Researcher: How does a small protein grip a surface where long, positively charged side chains surround aromatic and aliphatic ones? That is the problem posed by this site on the ribonuclease P protein component from Desulfobulbaceae.

The target sequence is: MGRFAFAKAQRLRTNAEFARVYRLGRRLRGDNFALIVLPNGGEHSRLGISVQRKTGNAVRRNRIKRLVREAFRQNPSLLSTPSDLVCTVRPGIALDSLAALQAGMARLISG

The starting design, a 73-residue minibinder, is: QLELEFELDEGDEDDNAQELYNFVFRLTEEVPVSEETTAEVFDLAEKYSGADAKELRRFARRAEAFALARRAQ

Computed backbone of the complex, before any changes:
Amino acid sequence: MGRFAFAKAQRLRTNAEFARVYRLGRRLRGDNFALIVLPNGGEHSRLGISVQRKTGNAVRRNRIKRLVREAFRQNPSLLSTPSDLVCTVRPGIALDSLAALQAGMARLISG
Amino acid sequence: QLELEFELDEGDEDDNAQELYNFVFRLTEEVPVSEETTAEVFDLAEKYSGADAKELRRFARRAEAFALARRAQ
Repeated sequence: MGRFAFAKAQRLRTNAEFARVYRLGRRLRGDNFALIVLPNGGEHSRLGISVQRKTGNAVRRNRIKRLVREAFRQNPSLLSTPSDLVCTVRPGIALDSLAALQAGMARLISG
Repeated sequence: QLELEFELDEGDEDDNAQELYNFVFRLTEEVPVSEETTAEVFDLAEKYSGADAKELRRFARRAEAFALARRAQ
């Protein structure tokens, strides 16, 4: 499946999984988005993405989700410990490039 | 005072659960509450995650009131 596949095991799927991360995770606040990070004790990090309906129409929200997934997929060393990660995107975010998003994620994690 | 927005889709309960969790996250970001209160609000949100939009809007109002009552100084 190569580098374009986003394996099912690499994403948060259920409401319970999202709720657990929101409840227990460490909050990292950025200008364009926030990350909530919770070590999962497993073999792989997983990603959940939350984009408010206010951010835009379905096409825009799906584009944002795709960019966030790609930024996470392309940076496997982003988290030193397997963790569940929720990325919550702020309304009015301007995502011009994948590189900008990757740099922003790395900055929040290292800060 | 709170300028929180909570938009729901009557026909998509899973998407509404995501909106609910995002709302509670934003609520606990804007209203400084203890970690204990934060956990309580998310625990309640999880119990409502399968509810219809009307129930979720009612929950959101109650969650706001609860957080404001527990606001840390």

Modeller: Every structure and outcome here is a computed prediction, untested by experiment. The binder lays its first helix across the site, flanked by the preceding loop and its second helix. Each trial is compared with the working design, the best so far.

Researcher: Explain what F25P with E29K, both in the first helix, does to binding.

Modeller: It severely impairs predicted binding, leaving no reliable pose. Binder F25 rests against target Y22, R27, A34, I36 and T88, while E29 forms salt bridges with target R27 and R29. Proline probably distorts the helix, and lysine would face like charges.

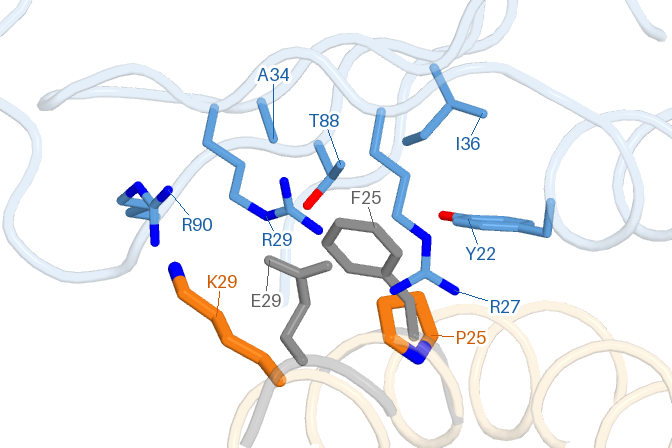
F25P and E29K overlaid on the earlier pose near target Y22, R27, R29 and I36, with old side chains gray, new ones orange and target residues blue. Each close-up shows one of several predicted models, with close polar atoms joined by dashes; the text counts only contacts that most of the models share.

Researcher: Will Y21V with F25Y let the binder engage the target more strongly?

Modeller: No, far less strongly in the model, which cannot place the binder confidently. Binder Y21, in the first helix, covers target N15, F18, A19 and Y22. Valine would cover less, while tyrosine at 25 may bury a hydroxyl without a partner.

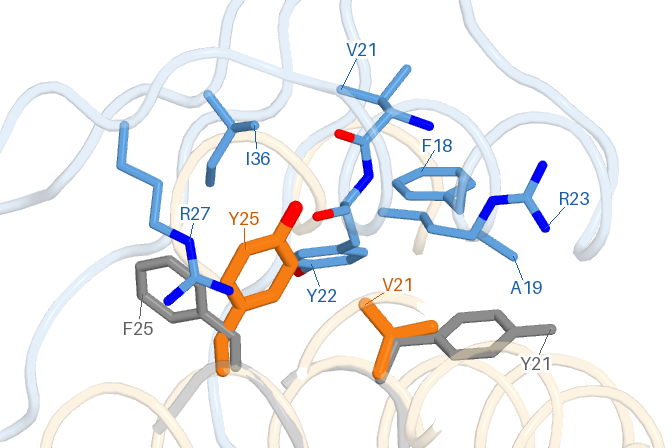
Y21V and F25Y overlaid on the earlier pose near target F18, A19, Y22 and I36.

Researcher: Identify the impact of D15I and E19N on binding strength.

Modeller: Predicted strength decreases. Both first-helix acids engage target R53, D15 through a salt bridge and E19 through packing and a hydrogen bond to its backbone. Neither replacement keeps a steady contact, suggesting that this arginine is better served by acidic neighbours.

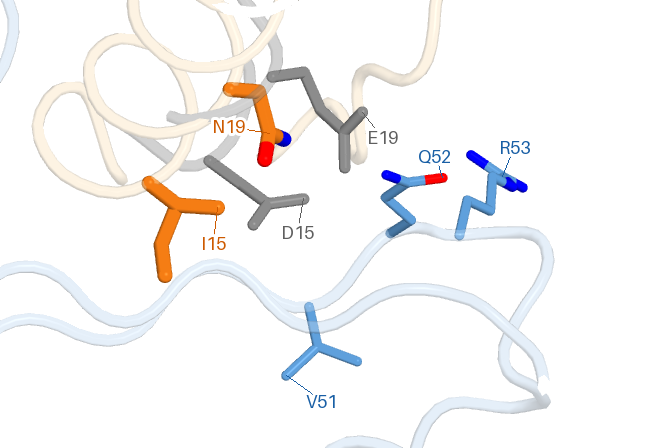
D15I and E19N beside target V51, Q52 and R53.

Researcher: Does the D9E, F25Y, E29A, S49L variant weaken or strengthen the association?

Modeller: It is predicted to weaken it greatly, with no dependable pose. Loop residue D9 pairs with target R53, and second-helix S49 grazes target N15. Glutamate keeps the charge at 9, so the repeated F25Y and the loss of E29's acid are likelier suspects, though neither is isolated.

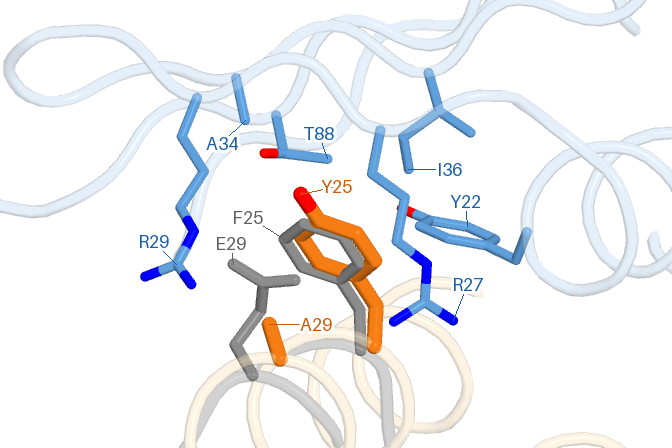
F25Y and E29A with target Y22, R27, R29 and I36.

Researcher: Good or bad for binding: D14S, A17N, F25T and T28E, all in the first helix?

Modeller: Very bad, by prediction, and no convincing complex emerges. Binder D14 and A17 only brush target N15, while T28 hydrogen-bonds to target R27. Threonine at 25 is small and polar, so it plausibly leaves the phenyl ring's seat unfilled.

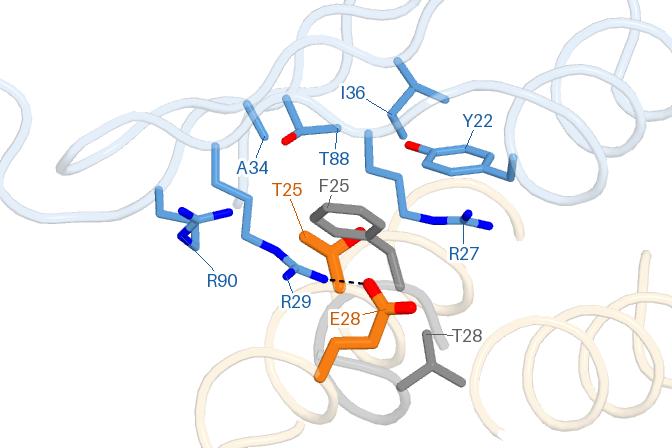
F25T and T28E with target Y22, R27, I36 and T88.

Researcher: Is binding preserved in the E19D, E29D, F42L, E46D variant?

Modeller: No, predicted binding is sharply reduced and the pose becomes uncertain. In the second helix, F42 lies against target Y22 and R23, and E46 against target A19. The aspartates retain charge but reach less far and favor helices less, while leucine gives up a flat ring. Any of these could matter.

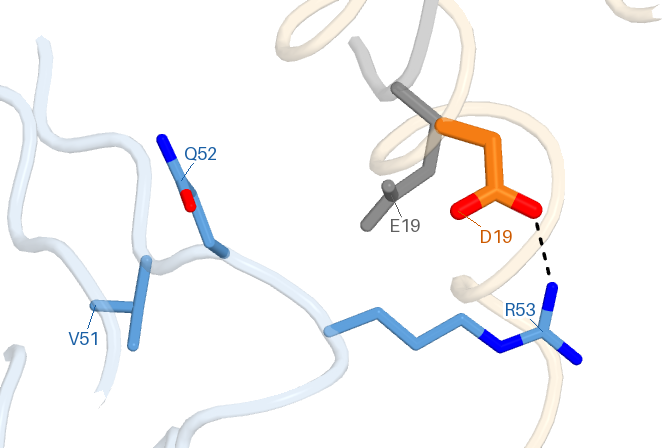
E19D beside target V51, Q52 and R53.

Researcher: What do N22V and E29T do to binding?

Modeller: They impair it heavily in the prediction, which settles on no pose. Binder N22, in the first helix, hydrogen-bonds to target S50 and packs against Q52. Valine's side chain cannot make that bond, and threonine cannot replace E29's salt bridges.

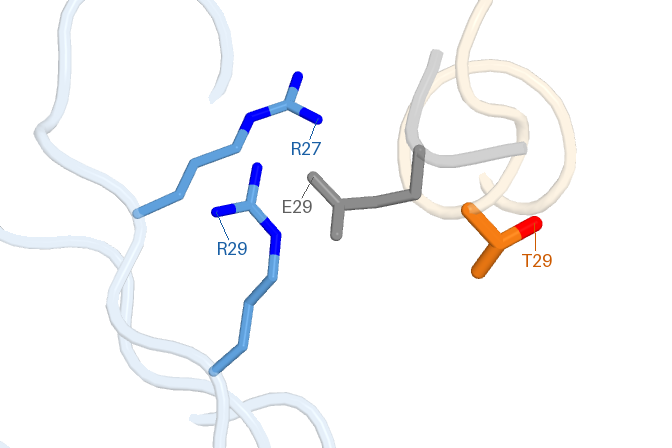
E29T overlaid on the earlier pose beside target R27 and R29.

Researcher: Will D14H with N22Q make the binder engage more strongly?

Modeller: Yes, more strongly, as modelled. Binder Q22 hydrogen-bonds to the backbone and side chain of target S50, and to Q52 and T88, so its extra methylene seems to bring the amide within reach of more partners. H14, like the aspartate, only skims target N15. Binder E7 and D12 pick up target R53 as D15 lets go, and binder R26 loses its hold on target Q52. Both mutations enter the working design.

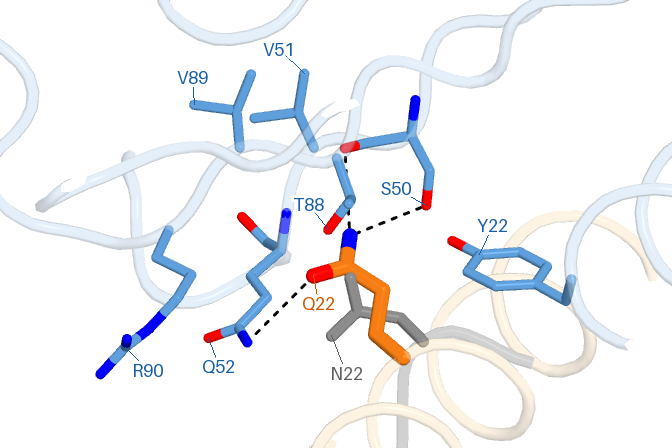
N22Q among target Y22, S50, Q52 and T88.

Researcher: How do Y21F and T38I affect binding strength?

Modeller: Computed strength increases, and both are carried forward. Binder F21 gives up the tyrosine's hydrogen bond to the target N15 backbone but keeps its packing on N15, F18, A19 and Y22, suggesting that the ring is what counts. In the second helix, I38 packs against target R27, which threonine hardly reached. An arginine's hydrocarbon stem can suit a nonpolar partner. Binder D12 loses its bridge to target R53.

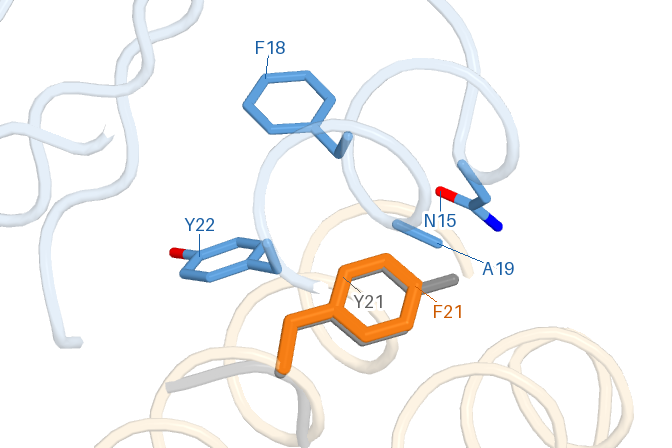
Y21F against target N15, F18, A19 and Y22.

Researcher: Do D15E and R26E, in the first helix, weaken or strengthen the association?

Modeller: Neither, according to the model. Both original residues make only glancing contact, whereas E15 forms a salt bridge with target R53 and E26 with target R90. However, binder Q22 trades its bonds to target Q52 and the S50 backbone for one to the V89 backbone, which may offset the gain. The working design stays.

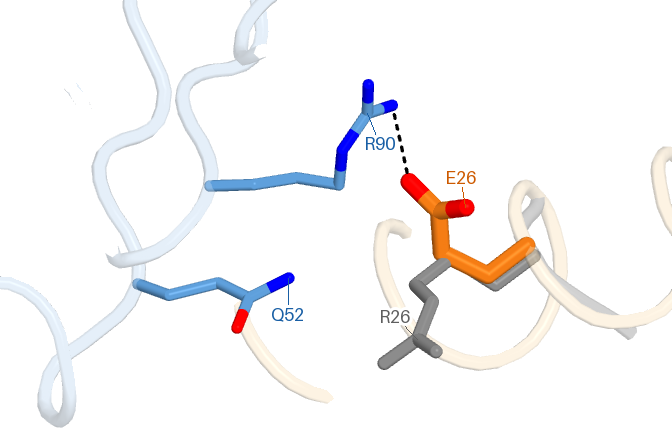
R26E beside target Q52 and R90.

Researcher: Are E29L and F42L good or bad for binding?

Modeller: Very bad in the prediction, with no trustworthy pose. Leucine at 29 offers no charge to target R27 and R29, and at 42 no aromatic face to target Y22 and R23. Their separate costs are unknown.

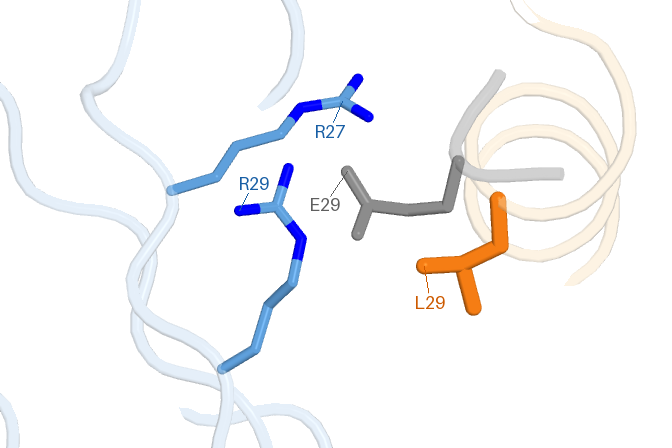
E29L overlaid on the earlier pose beside target R27 and R29.

Researcher: Is binding preserved with E7S, E19K, I38L and F42Y?

Modeller: No, it is predicted to fall steeply. Binder L38 and Y42 keep their predecessors' partners, although E29 loses its bridge to target R27. Loop residue S7 drops E7's packing and backbone bond to target R53, and K19 scarcely meets that arginine, which E19 held. Binder N16 releases it too, while D9 gains a bridge. Putting a positive charge beside R53 is a plausible cause.

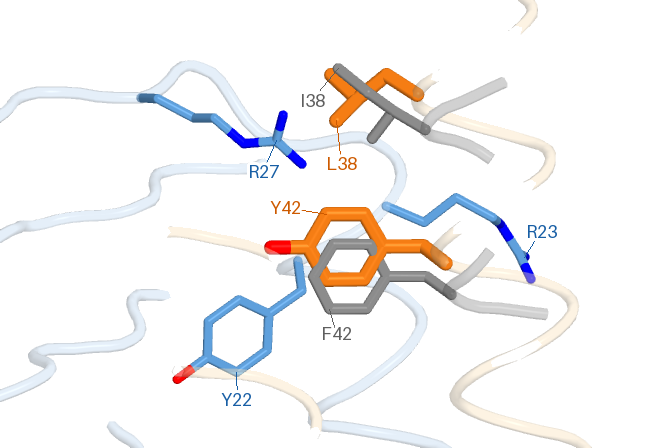
F42Y and I38L with target Y22, R23 and R27.

Researcher: Explain what F6L, D9R, Q18L and A39R do to binding.

Modeller: They enhance predicted binding and all join the working design. First-helix L18 packs on target F18 and S50, which glutamine only grazed, plausibly extending the nonpolar contact beside binder F21. Second-helix R39 reaches target L24 as well as R23, which alanine already touched. Loop positions 6 and 9 have little or no contact before or after. Binder H14 now engages target T14 and the R13 backbone, and D12 regains target R53. The credit belongs to the set.

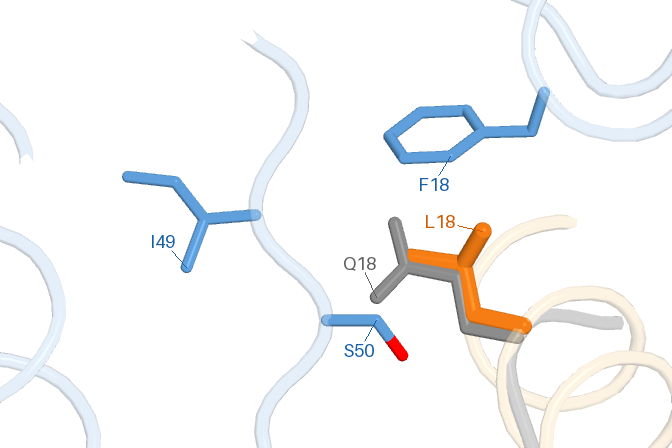
Q18L beside target F18, I49 and S50.

Researcher: Will F25L, E29Q, D43Q and E46D give stronger engagement?

Modeller: No, much weaker engagement is expected, and no pose is credible. Leucine lacks F25's broad face, and glutamine has E29's length without its charge. In the second helix, D43 is now marginal, but E46 packs on target A16 and A19 and pairs with R23, which aspartate may struggle to reach.

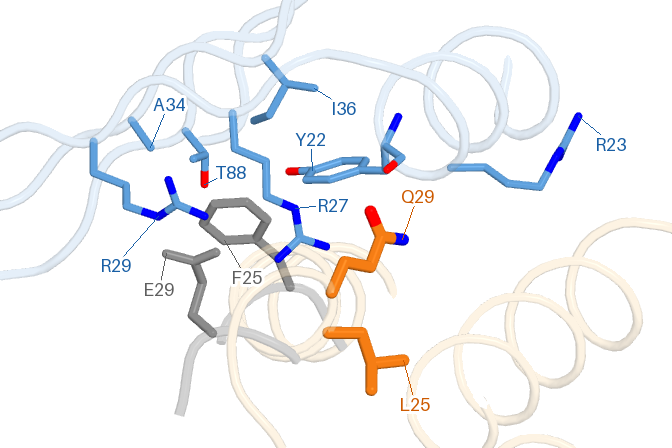
F25L and E29Q overlaid on the earlier pose near target Y22, R27, R29 and I36.

Researcher: Identify the impact of L18I, F25M, R39F and E46Y.

Modeller: Predicted binding strength decreases greatly. Binder M25 keeps target Y22 and I36 but loses R27, A34 and T88, suggesting that a flexible chain fills this space poorly. I18 retains leucine's partners, F39 loses target L24, and Y46 adds packing on target N15 while ceding the R23 bridge to binder D43. Binder E29 and I38 also lose their hold on target R27, and Q22 its bond to target T88.

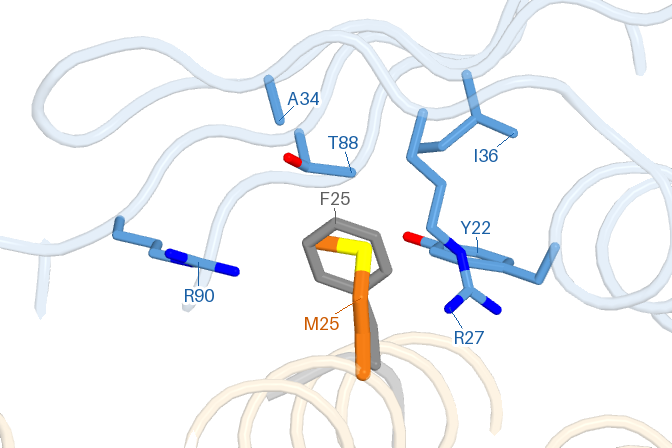
F25M among target Y22, R27, A34, I36 and T88.

Researcher: Do E7A and L8S, in the loop, weaken or strengthen the association?

Modeller: Neither, in the model, so they are not kept. A7 loses E7's close contact with target R53, and S8 loses leucine's faint one. Binder D12's bridge goes too, but E5 takes over the packing and backbone bond to R53, and E3 pairs with target K54. The loop seems able to substitute one acid for another.

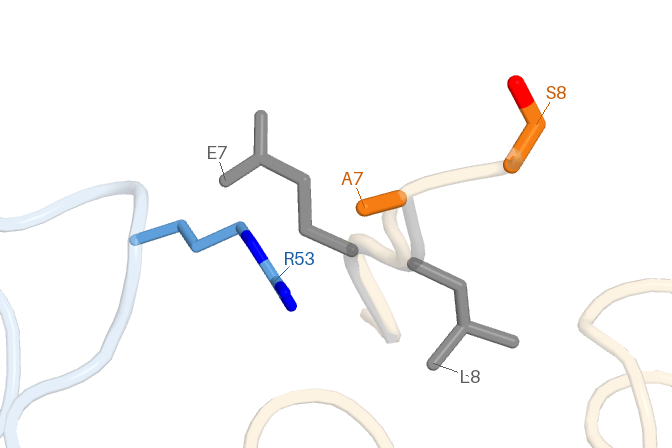
E7A and L8S near target R53, with the old binder overlaid on the new pose.

Researcher: Good or bad for binding: L8V with A17V?

Modeller: Bad, as computed. Binder position 8 still brushes target R53, position 17 still packs on target N15, and D43 gains a bridge to target R23. These contacts don't explain the decline, though valine may suit the first helix less than alanine does.

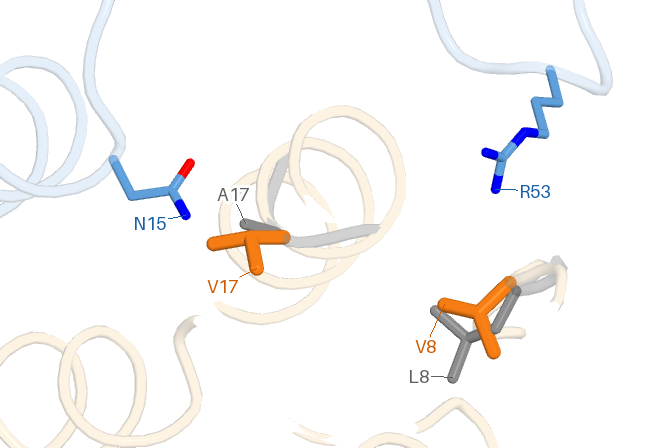
A17V and L8V with target N15 and R53.

Researcher: Which design comes out best overall?

Modeller: The one carrying F6L, D9R, D14H, Q18L, Y21F, N22Q, T38I and A39R. It is predicted to bind far better than the start, with a confidently modelled interface.

Its sequence is: QLELELELREGDEHDNALELFQFVFRLTEEVPVSEETIREVFDLAEKYSGADAKELRRFARRAEAFALARRAQ

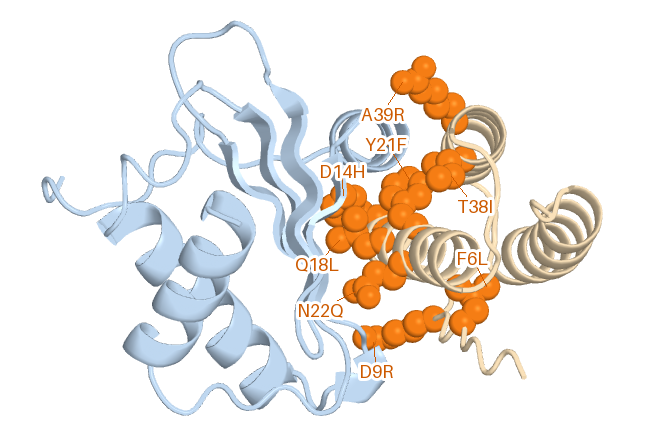
The final complex, with the target pale blue, the binder pale orange and side chains that differ from the start as orange spheres.

Researcher: What does this target want from a binder?

Modeller: The predictions favor a first helix presenting L18, F21 and F25 to the patch around target F18, Y22 and I36, with Q22 bonding to target S50 and T88. Beside these, they favor glutamate at binder 19 for target R53, and at 29 for target R27 and R29. The second helix supplies I38 and R39 for packing along target R27, R23 and L24, F42 against target Y22, and E46 to pair with target R23. The acidic loop appears more adaptable, and extra salt bridges need not bring a gain.

The predictions argue most consistently against replacing binder F25 or E29, even with similar residues, and also against shortening or reversing the acid at 19 or altering F42 or E46. Since every trial combines mutations, these preferences are inferred from recurring patterns and contacts.